Mutating a nanobody against a Calx-beta domain-containing protein

The starting design is a nanobody (VHH) that sits mainly against the strands of its target, a Calx-beta domain-containing protein from a Gemmatimonadaceae bacterium. All structures and outcomes here come from prediction rather than measurement.

Target, possibly one domain of the protein: MEISATQLAAGSQMYSVTYSVTATGEADVTSVEYTDASGDAISLSDVSLPWELTFIASGGATVALTAEGTVDGKLLIEYTASDSAGSNRSSNRSCTR

Starting design: QVQLQESGGGLVQTGGSLRLSCKASGRDFSSLAMAWSRQAPGKQREFVASIGSKGDSAYYSGSVKGRFTVSRDNAKETVYLQMNDLKPEDSAVYYCAASEVTRYDTGIKSYFYWGRGTQVTVSS

Numbering is sequential along each chain, and residues are the binder's unless marked as the target's. Ala33 and Ala35 in CDR1, Ser50 in CDR2, and Ser99 and Phe112 in CDR3 gather around target Ile56. Framework residues Phe47 and Trp114 meet target Met14, while Arg103 in CDR3 forms a salt bridge with target Glu52. Each step mutates the best design so far, the incumbent, and is judged against it.

1. With p.Ser99Arg/p.Ser110Thr in CDR3, the design ranks far lower. Ser99 and Ser110 hydrogen-bond to target Ser16 and Ser82 respectively, but the variant cannot be placed reliably. Arginine may be too bulky beside target Ile56, though this step alone cannot separate the mutations.

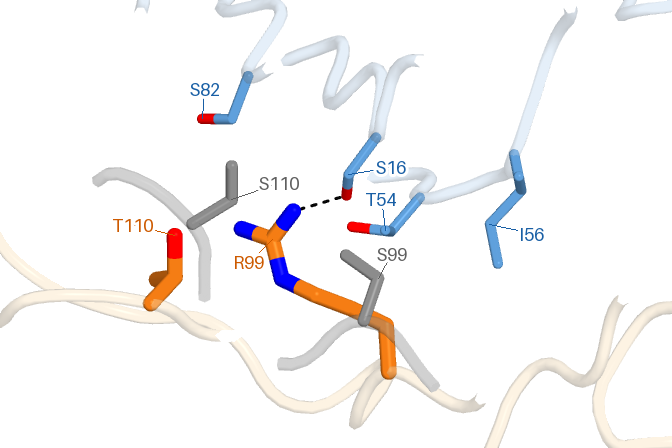
Mutations p.Ser99Arg/p.Ser110Thr near target Ser16, Ile56 and Ser82, with old side chains gray, new ones orange and target residues blue. The close-ups each come from a single predicted structure, whose polar contacts are dashed; the text goes by what most predictions agree on, which may be fewer bonds.

2. The pair p.Tyr59Phe/p.Ile108Leu leaves computed binding about level and is not kept. In CDR2, Tyr59 touches target Asp36, Ala37 and Ser38, whereas phenylalanine, lacking the hydroxyl, keeps only the alanine contact. In CDR3, Leu108 retains target Thr18 and adds target Thr80, and Arg103 gains a salt bridge to target Glu78. Gains and losses may cancel.

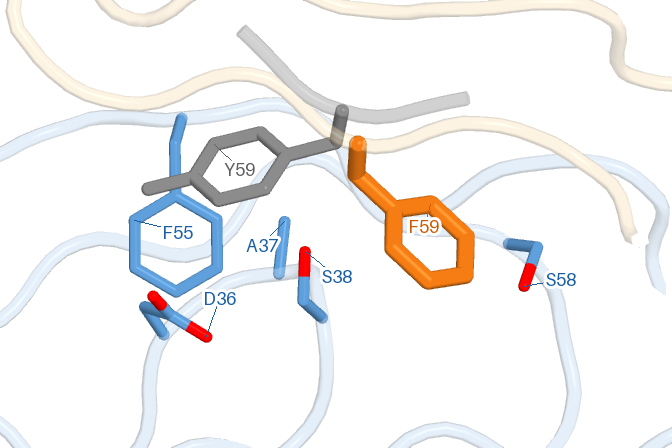
Mutation p.Tyr59Phe beside target Asp36, Ala37 and Ser38.

3. Alone, p.Ile108Leu ranks about the same. The side chain shifts from target Thr18 to target Glu78 and Thr80, while Arg103 trades target Glu52 for target Glu78. Contacts are exchanged without evident benefit, and the starting design stays.

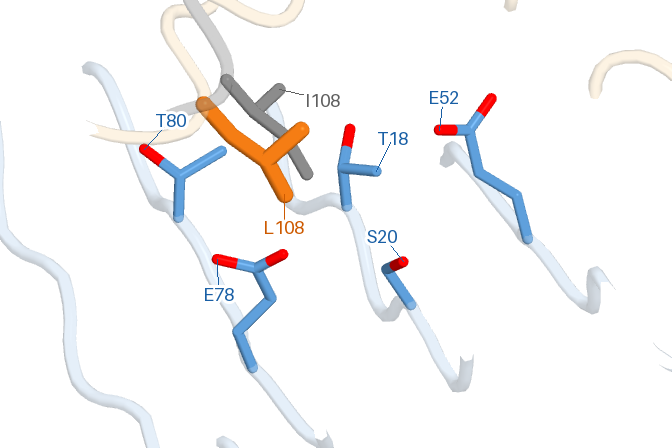
Mutation p.Ile108Leu among target Thr18, Glu78 and Thr80.

4. The combination p.Ala35Leu/p.Arg103Tyr is expected to hurt. In the incumbent, Ala35 rests against target Ile56 and Arg103 pairs with target Glu52; the variant's placement is uncertain. Crowding by leucine and loss of the positive charge are both possible causes.

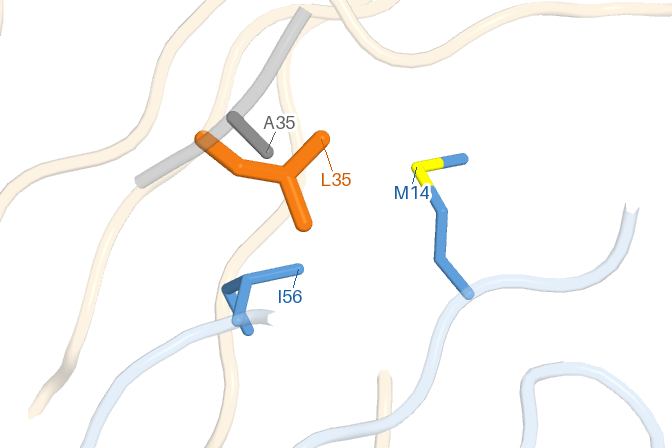
Mutation p.Ala35Leu near target Met14 and Ile56.

5. For p.Ala33Val/p.Arg103Tyr, the ranking hardly moves, and neither mutation is kept. Valine preserves alanine's contacts with target Thr54, Phe55 and Ile56. Tyrosine replaces the salt bridge to target Glu52 with a hydrogen bond and packing. Since Tyr103 is tolerated here, Leu35 looks the likelier problem in step 4.

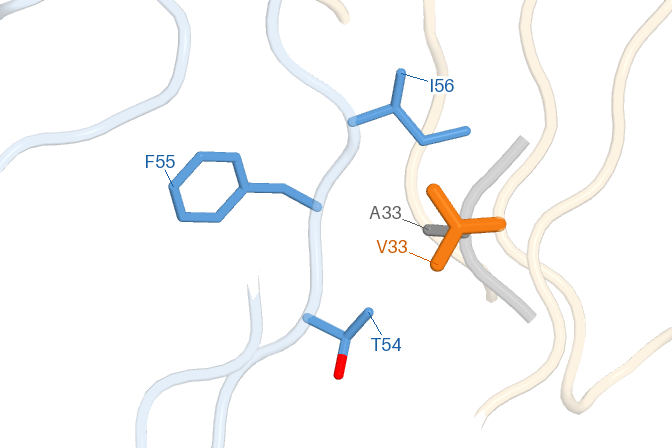
Mutation p.Ala33Val against target Thr54, Phe55 and Ile56.

6. Computed binding is essentially unchanged by p.Ile108Arg, so the incumbent stands. Contact with target Thr18 gives way to salt bridges with target Glu52 and Glu78. Arginine complements this acidic patch, but the cost of stripping water from the charges may offset their attraction.

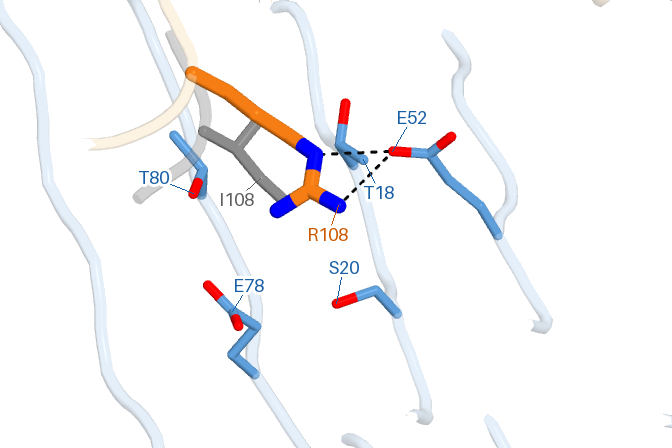
Mutation p.Ile108Arg with target Thr18, Glu52 and Glu78.

7. The p.Tyr59Arg variant is predicted to bind more weakly. It gives up the ring lying against target Asp36, Ala37 and Ser38, and no dependable arrangement emerges. Given that phenylalanine is tolerated in step 2, this surface may prefer an aromatic ring to a flexible, charged chain.

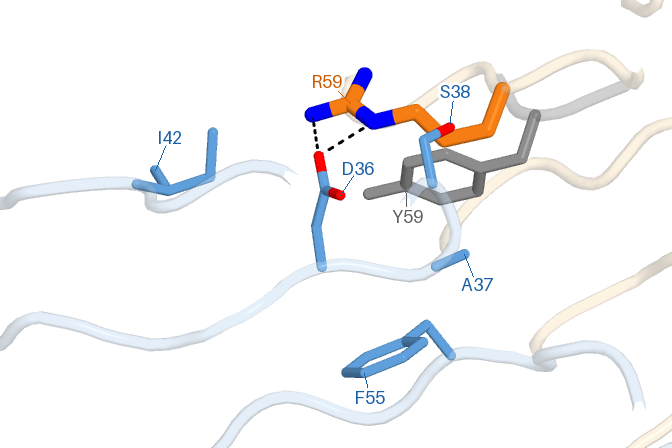
Mutation p.Tyr59Arg beside target Asp36, Ala37 and Ser38.

8. On its own, p.Ser110Thr ranks level with the incumbent and is set aside. Threonine keeps the hydrogen bond to target Ser82 and, with its extra methyl group, also rests against that residue. This points to Arg99 as the main liability in step 1.

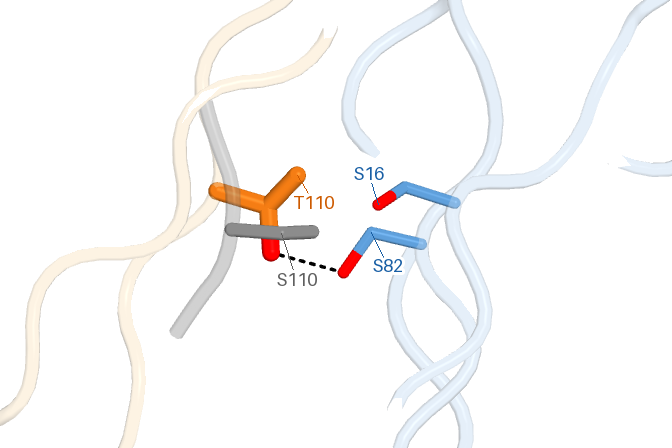
Mutation p.Ser110Thr near target Ser16 and Ser82.

9. With p.Gly55Tyr in CDR2, computed binding goes up, and the variant becomes the incumbent. Glycine has no consistent contact, whereas tyrosine lies against target Leu44 and Leu53 and hydrogen-bonds to target Trp51. Nearby, Ser53 and Lys54 gain hydrogen bonds to the backbone of target Thr54 and Glu52 respectively. The ring plausibly covers a hydrophobic patch and steadies CDR2 along the target strand.

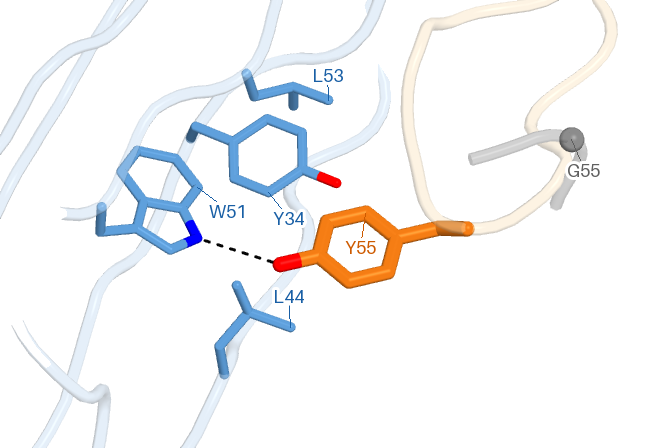
Mutation p.Gly55Tyr near target Leu44, Trp51 and Leu53, with the old binder laid onto the new pose.

10. The pair p.Tyr55Ile/p.Ile108Gly ranks far lower, with no trustworthy model of the complex. Isoleucine lacks the ring and hydroxyl that Tyr55 presents around target Trp51. Glycine removes the side chain now touching target Thr18, Glu78 and Thr80, and may loosen CDR3. Either loss could be responsible.

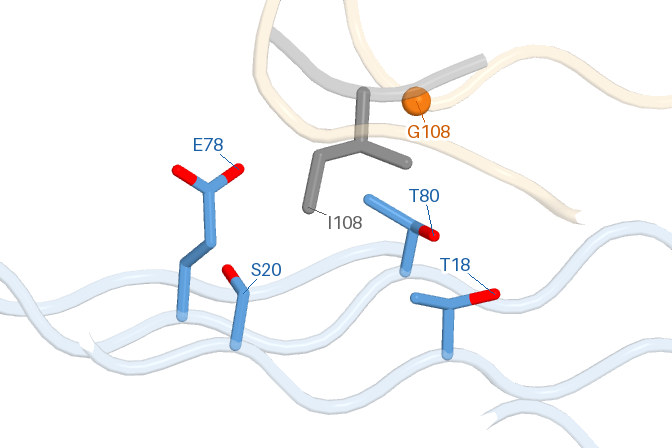
Mutation p.Ile108Gly among target Thr18, Glu78 and Thr80.

11. After p.Gly107Asn in CDR3, computed binding goes down sharply. Gly107 only grazes target Glu78, and the variant has no reliable placement, so contacts do not explain the drop. The loop may need a backbone shape that glycine adopts more easily.

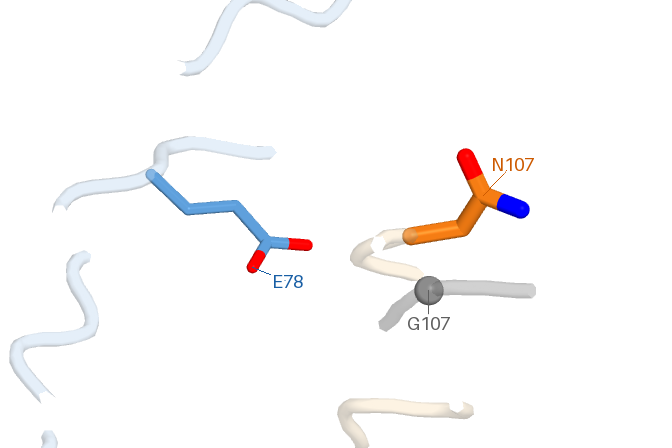
Mutation p.Gly107Asn near target Glu78, with the variant laid onto the earlier design's pose.

12. Together, p.Ser53Asn/p.Phe112Trp are expected to help, and both are carried forward. Asn53 keeps the hydrogen bonds to the backbone of target Thr54 and adds packing there. Trp112 meets the same residues as phenylalanine, including target Met14, Tyr15 and Ile56, perhaps covering them more fully. The gain comes despite lost hydrogen bonds from Gln44 to target Ser12 and from the Ile108 backbone to target Thr80. Neither mutation can be credited alone.

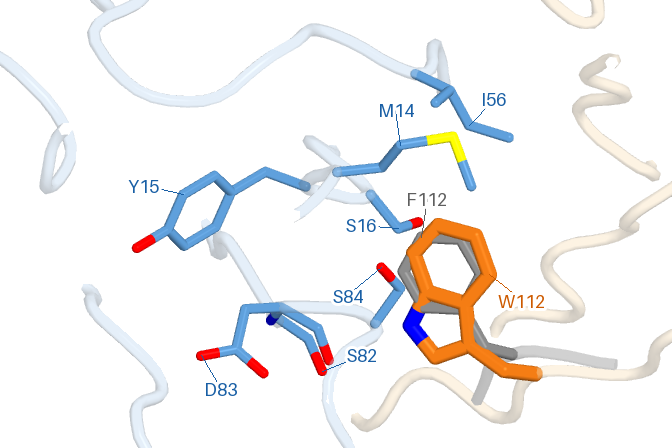
Mutation p.Phe112Trp against target Met14, Tyr15, Ile56 and Ser84.

13. The p.Gly52Ser/p.Ser110Thr variant is predicted to bind more tightly and takes over as incumbent. In CDR2, Ser52 settles against target Phe55, which glycine only brushes. Thr110 likewise firms up a by now faint contact with target Ser82. Because threonine is neutral in step 8, serine may matter more, but the surrounding design has changed and the credit remains uncertain.

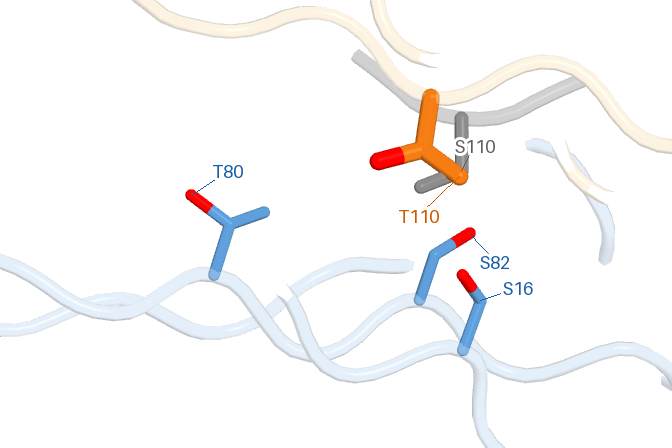
Mutation p.Ser110Thr with target Ser16, Thr80 and Ser82.

14. With p.Ala33Leu/p.Arg103Tyr, the design ranks far lower. Leu33 still meets target Thr54, Phe55 and Ile56, but Ser52 leaves target Phe55 and Asn53 loses its hydrogen bonds to the target backbone, suggesting that leucine wedges CDR2 away. Tyr103 hydrogen-bonds to target Glu52, yet forfeits arginine's salt bridges to target Glu52 and Glu78 and its hydrogen bond to target Ser20. Arginine has more to lose than in step 5, so both mutations may contribute.

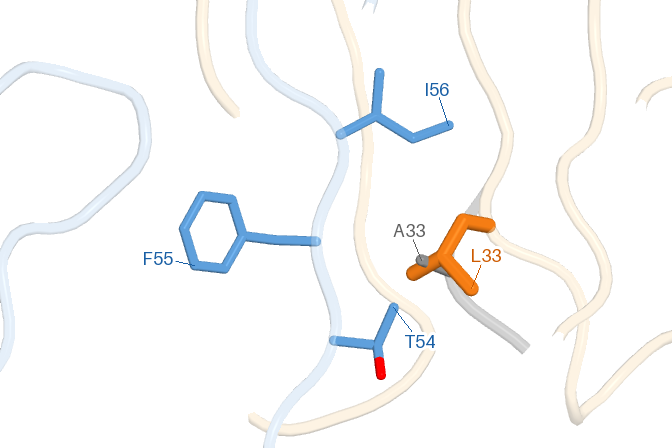
Mutation p.Ala33Leu against target Thr54, Phe55 and Ile56.

15. The combination p.Ala35Glu/p.Asn53Arg sends computed binding steeply down. Arg53 keeps the backbone pairing with target Thr54, loses asparagine's additional hydrogen bond there and gains a salt bridge to target Glu52. Glu35 touches target Ile56 as alanine does, but Ala33, Phe47 and Ser50 each lose packing nearby. A larger, charged group probably fits this hydrophobic spot poorly, although its effect is not isolated.

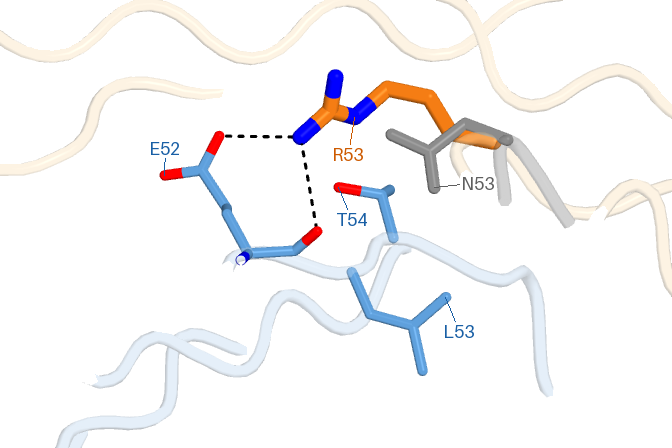
Mutation p.Asn53Arg along target Glu52, Leu53 and Thr54.

16. By itself, p.Ser52Arg is expected to hurt greatly. Arginine retains target Phe55, reaches target Leu53 and hydrogen-bonds to target Tyr34, while Tyr59 loses target Ala57. These contacts do not account for so large a fall; fitting a long, charged chain into limited space may cost more than it returns.

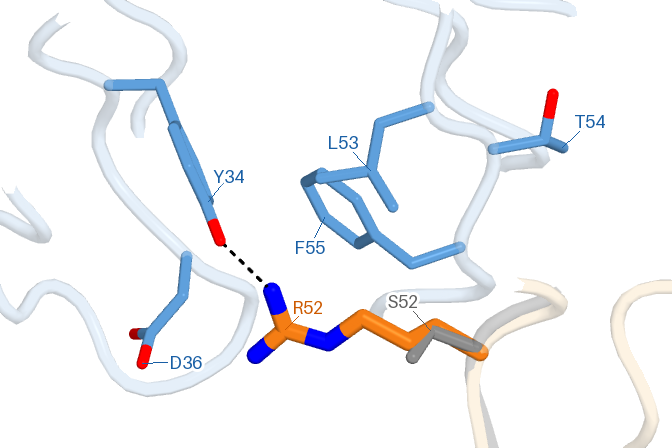
Mutation p.Ser52Arg near target Tyr34, Leu53 and Phe55.

17. The p.Ser50Lys/p.Tyr55Arg variant is predicted to bind much more weakly, and its position on the target is unresolved. It replaces both the small serine bonded to the backbone of target Ile56 and the ring on target Leu44 and Leu53. Long, positive side chains may suit neither hydrophobic neighborhood.

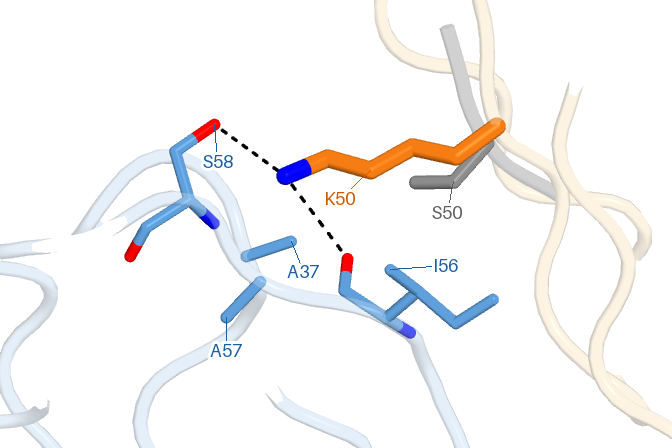
Mutation p.Ser50Lys beside target Ile56, Ala57 and Ser58.

The best design is the incumbent from step 13, carrying p.Gly52Ser/p.Ser53Asn/p.Gly55Tyr/p.Ser110Thr/p.Phe112Trp. It ranks far higher than the start, and its interface is predicted with confidence.

Final design: QVQLQESGGGLVQTGGSLRLSCKASGRDFSSLAMAWSRQAPGKQREFVASISNKYDSAYYSGSVKGRFTVSRDNAKETVYLQMNDLKPEDSAVYYCAASEVTRYDTGIKTYWYWGRGTQVTVSS

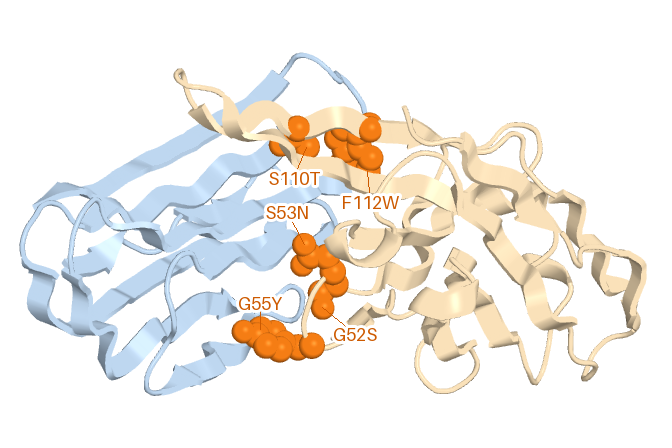
The whole final complex, with the target pale blue, the binder pale orange and side chains that differ from the start as orange spheres.

Against this target, the predictions favor small side chains around target Phe55 and Ile56: Ala33, Ala35, Ser50, Ser52 and Ser99. Aromatic residues flank that center, with Tyr55 on target Leu44 and Leu53, Tyr59 by target Ala37, and Phe47, Trp112 and Trp114 around target Met14. Tyr55 is the only gain traced to a single mutation. Asn53 supplies hydrogen bonds to the target backbone, Thr110 fits against target Ser82, and Arg103 complements target Glu52 and Glu78, where further positive charge brings no computed benefit.

The predictions also favor keeping Gly107 and the rings at binder positions 55 and 59, and avoiding long or charged side chains at the small central positions, even when they appear to add contacts.